# Editing a nanobody against Arabidopsis LOB domain-containing protein 23

Target, LOB domain-containing protein 23 of Arabidopsis thaliana: MNPKRCAACKYLRRRCPKDCVFSPYFPPNDPQKFACVHRIYGAGNVSKMLQQLPDQTRAEAVESLCFEAKCRVDDPVYGCVGIIHLLKTQIQKTQNELAKTQAEIAVAQTKLSQTHISDFM

Starting nanobody (VHH): EVQLLESGGGEVQPGGSLRLSCAASGFTGGALPVSWYRQAPGKQREWVSIIFGGGRTQYAESVKGRFTISRDNAKNTLYLQMSSLRAEDTAVYYCARYFIIEGGGGSLELVPYWGQGTLVTVKP

Predicted complex (target, then binder):
Amino acid sequence: MNPKRCAACKYLRRRCPKDCVFSPYFPPNDPQKFACVHRIYGAGNVSKMLQQLPDQTRAEAVESLCFEAKCRVDDPVYGCVGIIHLLKTQIQKTQNELAKTQAEIAVAQTKLSQTHISDFM
Amino acid sequence: EVQLLESGGGEVQPGGSLRLSCAASGFTGGALPVSWYRQAPGKQREWVSIIFGGGRTQYAESVKGRFTISRDNAKNTLYLQMSSLRAEDTAVYYCARYFIIEGGGGSLELVPYWGQGTLVTVKP
Repeated sequence: MNPKRCAACKYLRRRCPKDCVFSPYFPPNDPQKFACVHRIYGAGNVSKMLQQLPDQTRAEAVESLCFEAKCRVDDPVYGCVGIIHLLKTQIQKTQNELAKTQAEIAVAQTKLSQTHISDFM
Repeated sequence: EVQLLESGGGEVQPGGSLRLSCAASGFTGGALPVSWYRQAPGKQREWVSIIFGGGRTQYAESVKGRFTISRDNAKNTLYLQMSSLRAEDTAVYYCARYFIIEGGGGSLELVPYWGQGTLVTVKP
């Protein structure tokens, strides 16, 4: 038995066994982490996934699963692909705005140089 | 519908190289991990490599430094570049991917899916 229940067992209101599949990845100090994946997938599905993965991969697999779950709170149909598409569009828009601003600066610098030369002449 | 198709297997001399591909059709969870497994004749399937949503990778100790996993999200394709191949690498190689499928009542399920496998033979 773990001396302190992990966030998953605390949420599920059960005893936390020594070999709890959730315990290493859902510490009690971050209850929202488990609540999110439970809300989206359910504890049973998360447990099945973790048991099928090699132990050394599970920590980062949990982080991937948590990220996808958080995206699906915002976009239930597309999840992280919907968010990635939105961010790509915003990056392109910002790059276009940056290029426009840089061109405006270059024009202003040319005009300033012409005015400066004219003032000396 | 979900389909996984492995390719790129074949016969190779020791020290040689091969590049395996796994094409997936259908969209599921983009951040979920994708992996390669292998099964030698008469042995249990063993994990080879995994790539995570953020692009980080992990490898079984037996292939570390020799194999490189990668993916092309635009083509929805997973790759395994194998180099310095040894006789012990002879196996059927499978890609494995978790798919998110809508269950009854609007719930989501994490479903593991395996390809058919591609045979790699490293000649003595």

All structures and binding outcomes here come from computation, not measurement. Residues are numbered sequentially along each chain, without an antibody numbering scheme.

The site is mostly helical. Target Tyr41, Met49, Ala61 and Leu65 offer nonpolar surface among the polar Asn45, Gln52 and Thr57 and the charged Glu60, Glu68 and Arg72. Of the binder's three loops, CDR1 starts against target Met49, Leu65 and Glu68, CDR2 covers Thr57 to Ala61, and CDR3 reaches Tyr41, Asn45 and Gln52. Each trial is made on the working design, the best so far, and compared with it.

## CDR2 and CDR3 on the target helices

Trial 1 tries Gly29→Tyr/Phe52→Thr; binding drops sharply, per the model. Binder Phe52 normally lies across target Thr57, Glu60 and Ala61, while Gly29 only grazes the target. The edited binder cannot be placed reliably. Losing the aromatic ring or crowding a flexible glycine position could each be responsible.

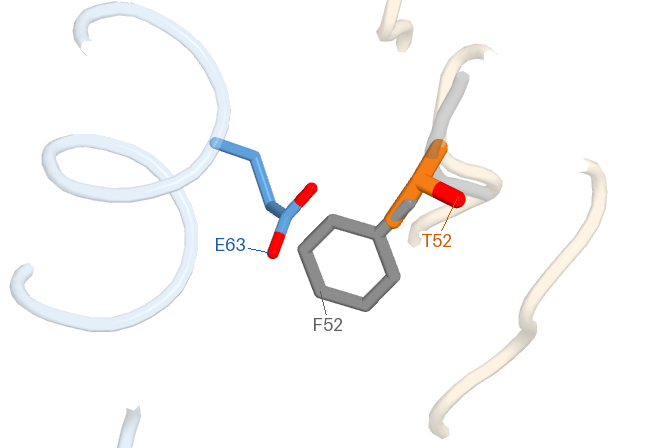
Phe52→Thr near target Glu63, with the old binder overlaid on the new pose, the old side chain gray, the new one orange and the target blue. Here and below, any dashes link polar atoms that lie close in one sampled model; a bond that most other predictions lack is treated as absent in the text.

Introduced in trial 2, Tyr98→Phe/Leu108→Ser improves predicted affinity. Without its hydroxyl, residue 98 trades a hydrogen bond to target Gln52 for packing against it, and stays on Met49. Residue 108 exchanges a backbone hydrogen bond to target Asn45 for one to the backbone of Ile40, perhaps because a smaller side chain lets the main chains approach. Both edits enter the working design.

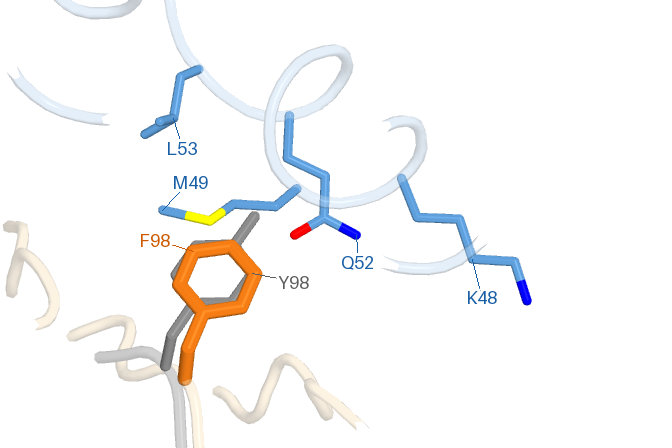
Tyr98→Phe beside target Lys48, Met49, Gln52 and Leu53.

Were the binder to take on trial 3's Phe27→Ile/Ile100→Asp/Ser108→Ile, the expected result would be weaker binding. Asp100 forms a salt bridge with target Arg72 where isoleucine packed. Ile108 reaches target Tyr41 and Asn45 but gives up the Ile40 backbone bond. Binder residue 27 loses a faint contact, and Pro112 leaves target Gln52. The new charge pair apparently does not cover these losses.

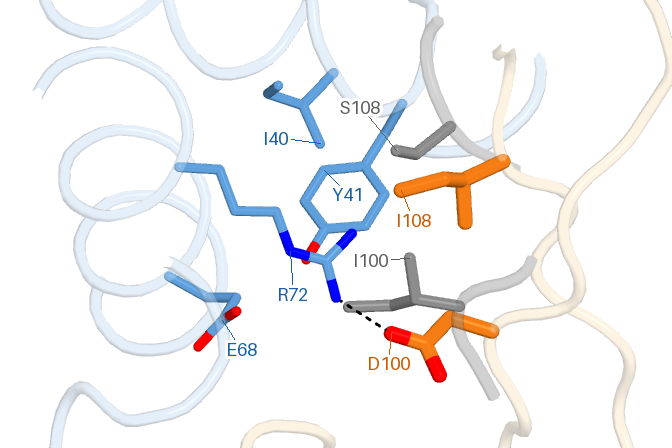
Ser108→Ile and Ile100→Asp with target Ile40, Tyr41, Glu68 and Arg72.

Once Ala31→His/Phe52→Lys/Gly53→Thr is introduced in trial 4, the modelled interaction weakens greatly. No dependable pose emerges. The edits enlarge two small residues near target Glu68 and Ser64 and again remove the Phe52 ring. Lysine might seem a good partner for target Glu60, but this trial and trial 1 together suggest that the patch prefers a flat, nonpolar cover.

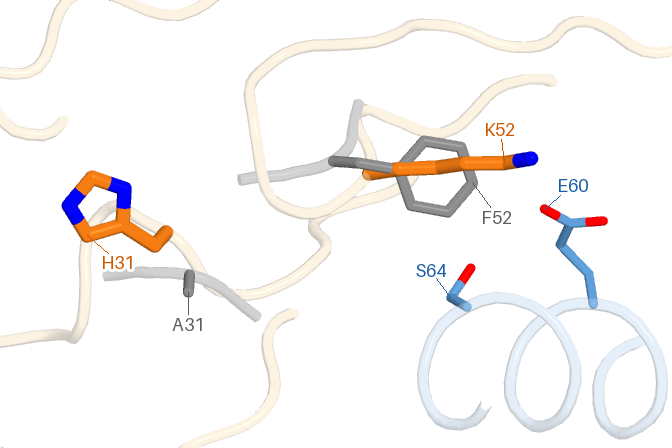
Phe52→Lys and Ala31→His near target Glu60 and Ser64, with the old binder overlaid on the new pose.

## Around target Met49 and Gln52

Trial 5 tries Gln58→Asp/Phe98→Trp; predicted binding holds about steady. Trp98 keeps target Met49 and Gln52 and adds Lys48, while the shorter Asp58 largely withdraws from target Thr57. CDR1 gains backbone hydrogen bonds, but binder Pro112 comes off target Gln52. Gains and losses may cancel, and neither edit is kept.

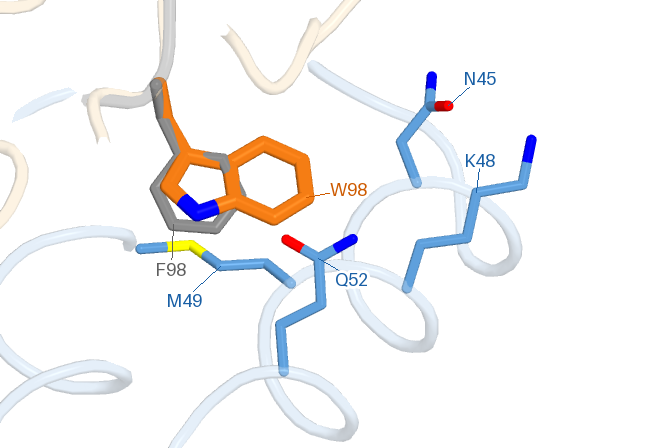
Phe98→Trp with target Asn45, Lys48, Met49 and Gln52.

Introduced in trial 6, Gly30→Arg/Phe98→Trp severely compromises computed affinity. Trp98 still rests on target Met49 and Gln52, but Arg30 finds no lasting partner, although the glycine sat near target Glu68. Binder Arg56, Leu110 and Pro112 each lose some packing. Since tryptophan is tolerated in trial 5, arginine is the likelier cause, possibly by changing the shape of CDR1.

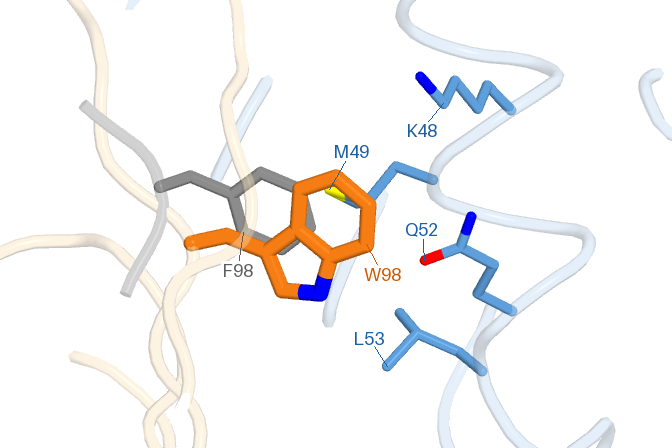
Phe98→Trp with target Lys48, Met49, Gln52 and Leu53.

With Val111→Pro/Pro112→Leu in trial 7, the predicted result is an improvement in binding. Leu112 packs against target Gln52 as proline did, and residue 111 has no stable contact in either form. Elsewhere, binder Ser108 gains packing on target Tyr41, while binder Arg56 loses it on Glu60. The contacts explain little, though shifting the proline may set CDR3 in a better shape. Both edits are carried forward.

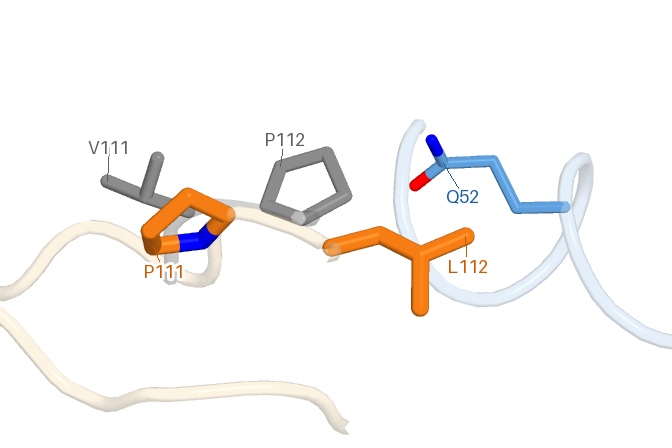
Pro112→Leu and Val111→Pro with target Gln52.

Once trial 8 introduces Phe27→Leu/Phe98→Ala/Ser107→Ile, the computed interaction weakens drastically, leaving no trustworthy pose. In the working design, Phe98 covers target Met49, Gln52 and Leu53, Phe27 meets target Tyr78, and Ser107 makes only glancing contact. Alanine cannot fill the space of a ring, which is a plausible cause, though the other edits may contribute.

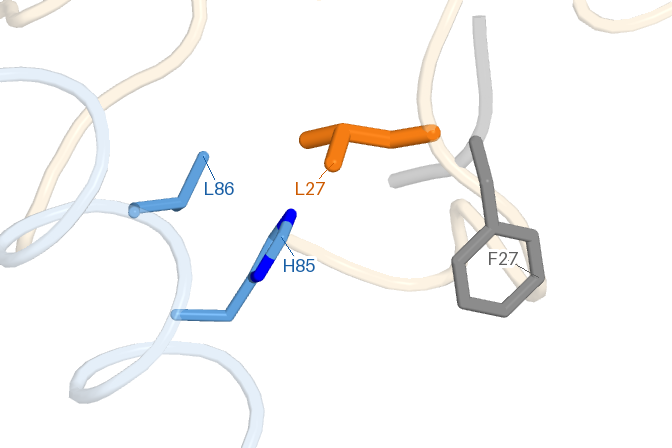
Phe27→Leu near target His85 and Leu86, with the old binder overlaid on the new pose.

## CDR1 and the neighbouring CDR3 contacts

Trial 9 tries Ala31→Val/Ser107→Thr; binding is essentially unchanged, per the model. Val31 retains the backbone hydrogen bond to target Glu68 and adds packing on Cys80. Thr107 only skims the target, as serine did. These modest enlargements seem to fit without helping, and the working design stays as it is.

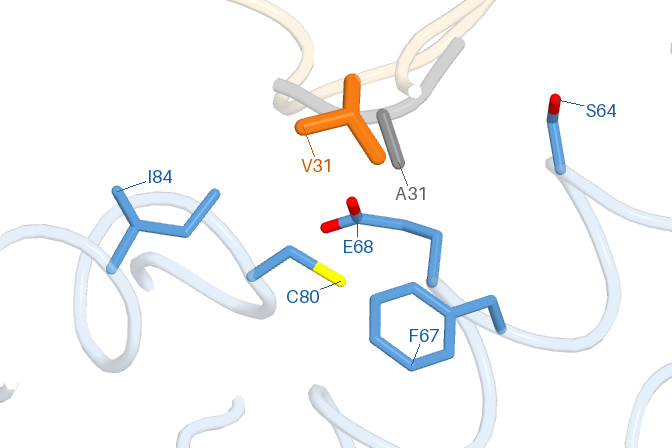
Ala31→Val among target Ser64, Phe67, Glu68, Cys80 and Ile84.

Introduced in trial 10, Phe27→Trp/Leu32→Met/Pro33→Val lowers predicted affinity. Met32 extends from target Leu65 to Ser64 and Glu68, and binder Glu102 gains a salt bridge to target Arg72. However, Trp27 leaves target Tyr78, Val33 holds target Met49 but not Ala61, and binder Ala31 loses its hydrogen bond. The larger side chains may seat CDR1 less well.

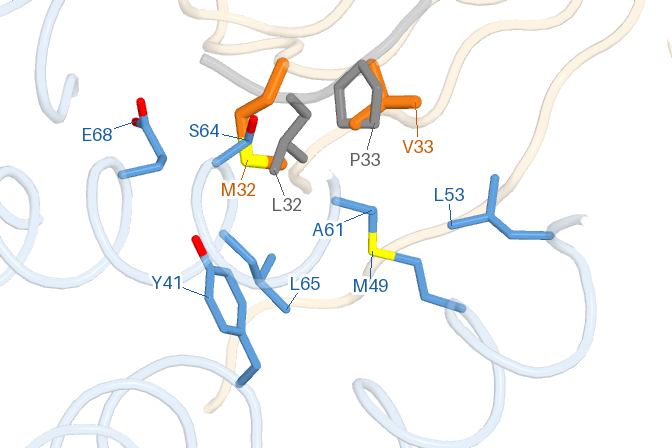
Leu32→Met and Pro33→Val with target residues including Met49, Ala61, Ser64, Leu65 and Glu68.

Were the binder to adopt Leu32→Gly/Ser108→Ala, as in trial 11, it would be expected to bind less well. Ala108 reproduces the serine's contacts with target Ile40, Tyr41 and Asn45, so these do not need the hydroxyl. Gly32 abandons target Leu65, and binder Ala31, Pro33 and Gln58 also lose contacts. This points to Leu32 as a hydrophobic anchor for its loop.

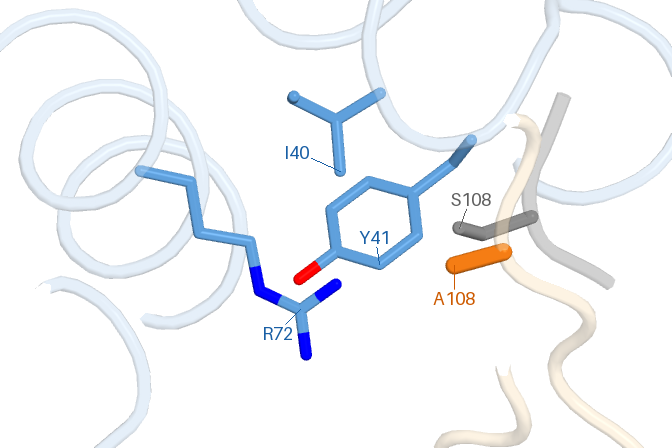
Ser108→Ala with target Ile40, Tyr41 and Arg72.

Once Gln58→Asn/Phe98→Val/Glu109→Asn is introduced in trial 12, the predicted interaction becomes far weaker, and the binder has no credible placement. Beforehand, Gln58 rests on target Thr57 and Glu109 hardly reaches target Asn45. As in trial 8, the ring at 98 is gone, which suggests that a small hydrophobic residue is not enough over target Met49, Gln52 and Leu53.

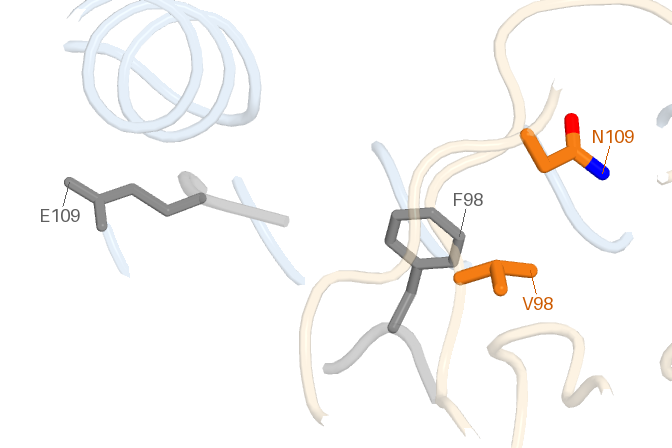
Phe98→Val and Glu109→Asn, with the old binder overlaid on the new pose and no target residue near enough to draw.

Trial 13 tries Ala31→Lys/Leu112→Gln; modelled binding drops. Lys31 forms no salt bridge with target Glu68. It lies against target Cys80 and forfeits alanine's Glu68 contacts, while binder Leu32 slips off target Leu65. Gln112 still meets target Gln52, so the disturbance seems to lie mainly in CDR1, and new hydrogen bonds elsewhere do not offset it.

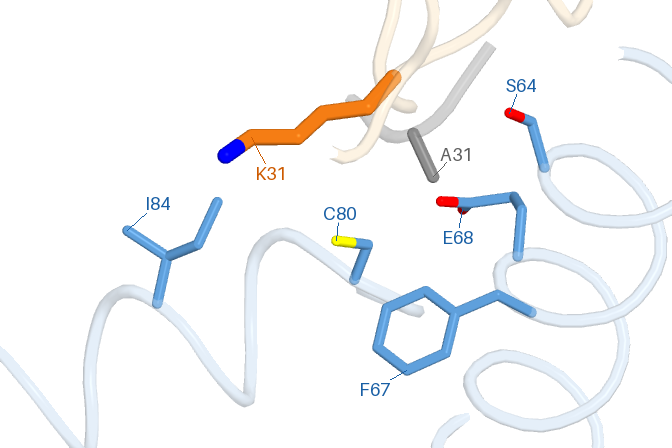
Ala31→Lys among target Ser64, Phe67, Glu68, Cys80 and Ile84.

Introduced in trial 14, Pro33→Ile/Val34→Ser/Ser107→Thr gives a slightly improved computed affinity. Ile33 keeps target Met49 and Ala61, residue 34 remains without a steady contact, and Thr107 now packs against target Tyr41. Binder Ala31 loses its hydrogen bond, but Leu32 spreads onto target Met49 and Glu68, so closer CDR1 packing may account for the small gain. All three edits join the working design.

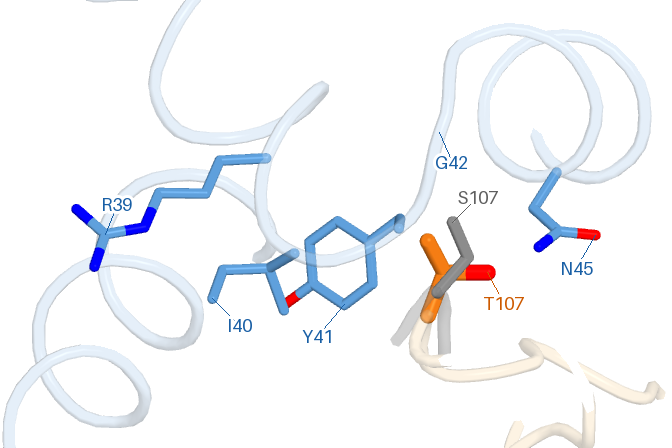
Ser107→Thr with target Arg39, Ile40, Tyr41, Gly42 and Asn45.

## The flanks at target Thr57 and Tyr41

With Leu32→Gly/Phe52→Tyr/Glu102→Asp in trial 15, the expected result is a slight loss of binding. Tyr52 preserves the ring's packing and adds a hydrogen bond to the backbone of target Thr57. Gly32 and Asp102 make no stable contact, and binder Ile33 and Ile100 lose packing. New CDR2 hydrogen bonds may soften the loss of Leu32, but tyrosine is not tested alone.

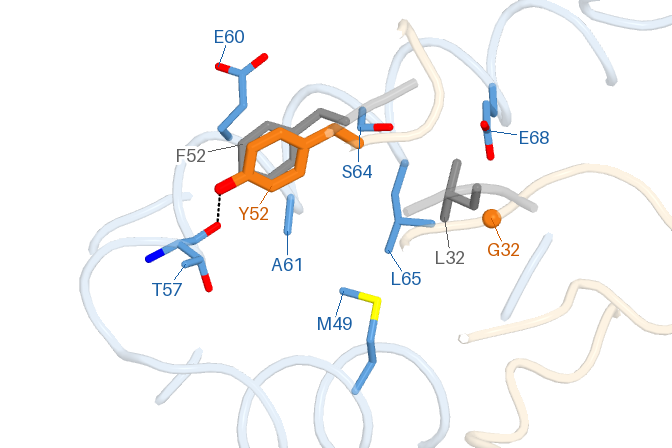
Phe52→Tyr and Leu32→Gly with target residues including Met49, Thr57, Glu60, Ala61 and Leu65.

Once trial 16 introduces Ile50→Leu/Gln58→Leu, the modelled interaction weakens. Both leucines touch target Thr57, and Leu58 also reaches target Glu60. Yet binder Phe52 shifts from target Thr57 toward Ser64, and binder Leu32 and Ile33 lose target Met49 and Ala61, respectively. The new side chains appear to displace packing that already fits.

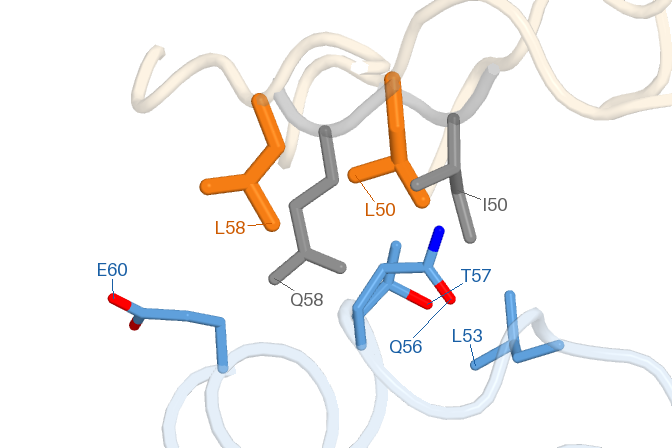
Gln58→Leu and Ile50→Leu with target Leu53, Gln56, Thr57 and Glu60.

Trial 17 tries Phe99→Tyr/Thr107→Ser/Glu109→Asp; binding stays about level, per the model. Residue 99 still has no steady contact, and residue 109 still just brushes target Asn45. Ser107 loosens from target Tyr41 and binder Leu32 from target Met49, suggesting that neither contact is decisive. The edits are not kept.

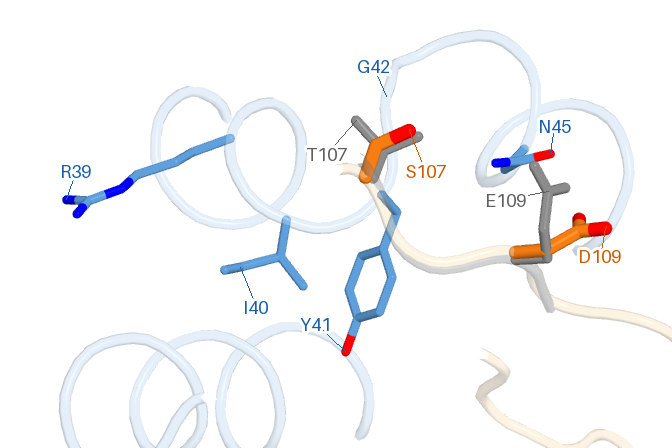
Thr107→Ser and Glu109→Asp with target Arg39, Ile40, Tyr41, Gly42 and Asn45.

## The whole interface

The best design comes from trial 14 and carries Pro33→Ile/Val34→Ser/Tyr98→Phe/Ser107→Thr/Leu108→Ser/Val111→Pro/Pro112→Leu. It is predicted to bind far better than the start, with a confidently modelled interface.

Final nanobody: EVQLLESGGGEVQPGGSLRLSCAASGFTGGALISSWYRQAPGKQREWVSIIFGGGRTQYAESVKGRFTISRDNAKNTLYLQMSSLRAEDTAVYYCARFFIIEGGGGTSELPLYWGQGTLVTVKP

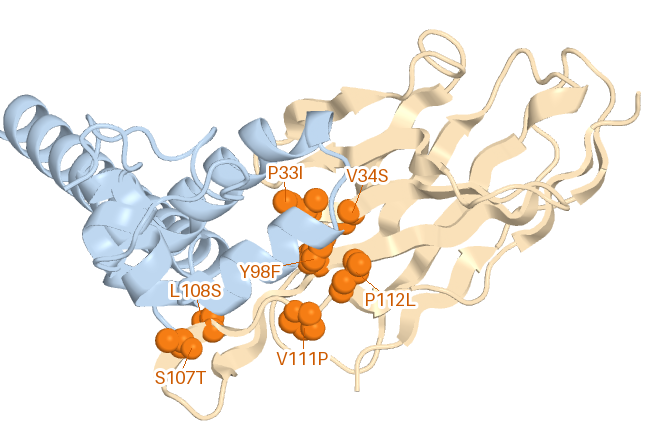
The whole final complex, with the target pale blue, the binder pale orange and the side chains that differ from the start as orange spheres.

The predictions favor a binder that covers the target's helices with well-fitted nonpolar side chains. Because edits come in groups, the preferences at single positions are inferences. The clearest is for aromatic rings at binder 52, over target Thr57, Glu60 and Ala61, and at binder 98, over target Met49, Gln52 and Leu53. Phenylalanine suits both. Binder Leu32, Ile33 and Leu110 cover the patch around target Met49 and Leu65, and Ile100 lies against target Glu68 and Arg72. Binder Trp47 and Ile50 meet target Thr57, while Arg56 pairs with target Glu60.

In CDR3, the predictions favor a small residue at 108, whose backbone can bond to target Ile40 and Asn45, and Pro111 followed by Leu112 beside target Gln52. They disfavor designs that remove either ring, cut Leu32 to glycine, put long positive side chains at binder 30 or 31, or place leucine at both 50 and 58. A new salt bridge to target Arg72 is not predicted to make up for lost packing and backbone hydrogen bonds.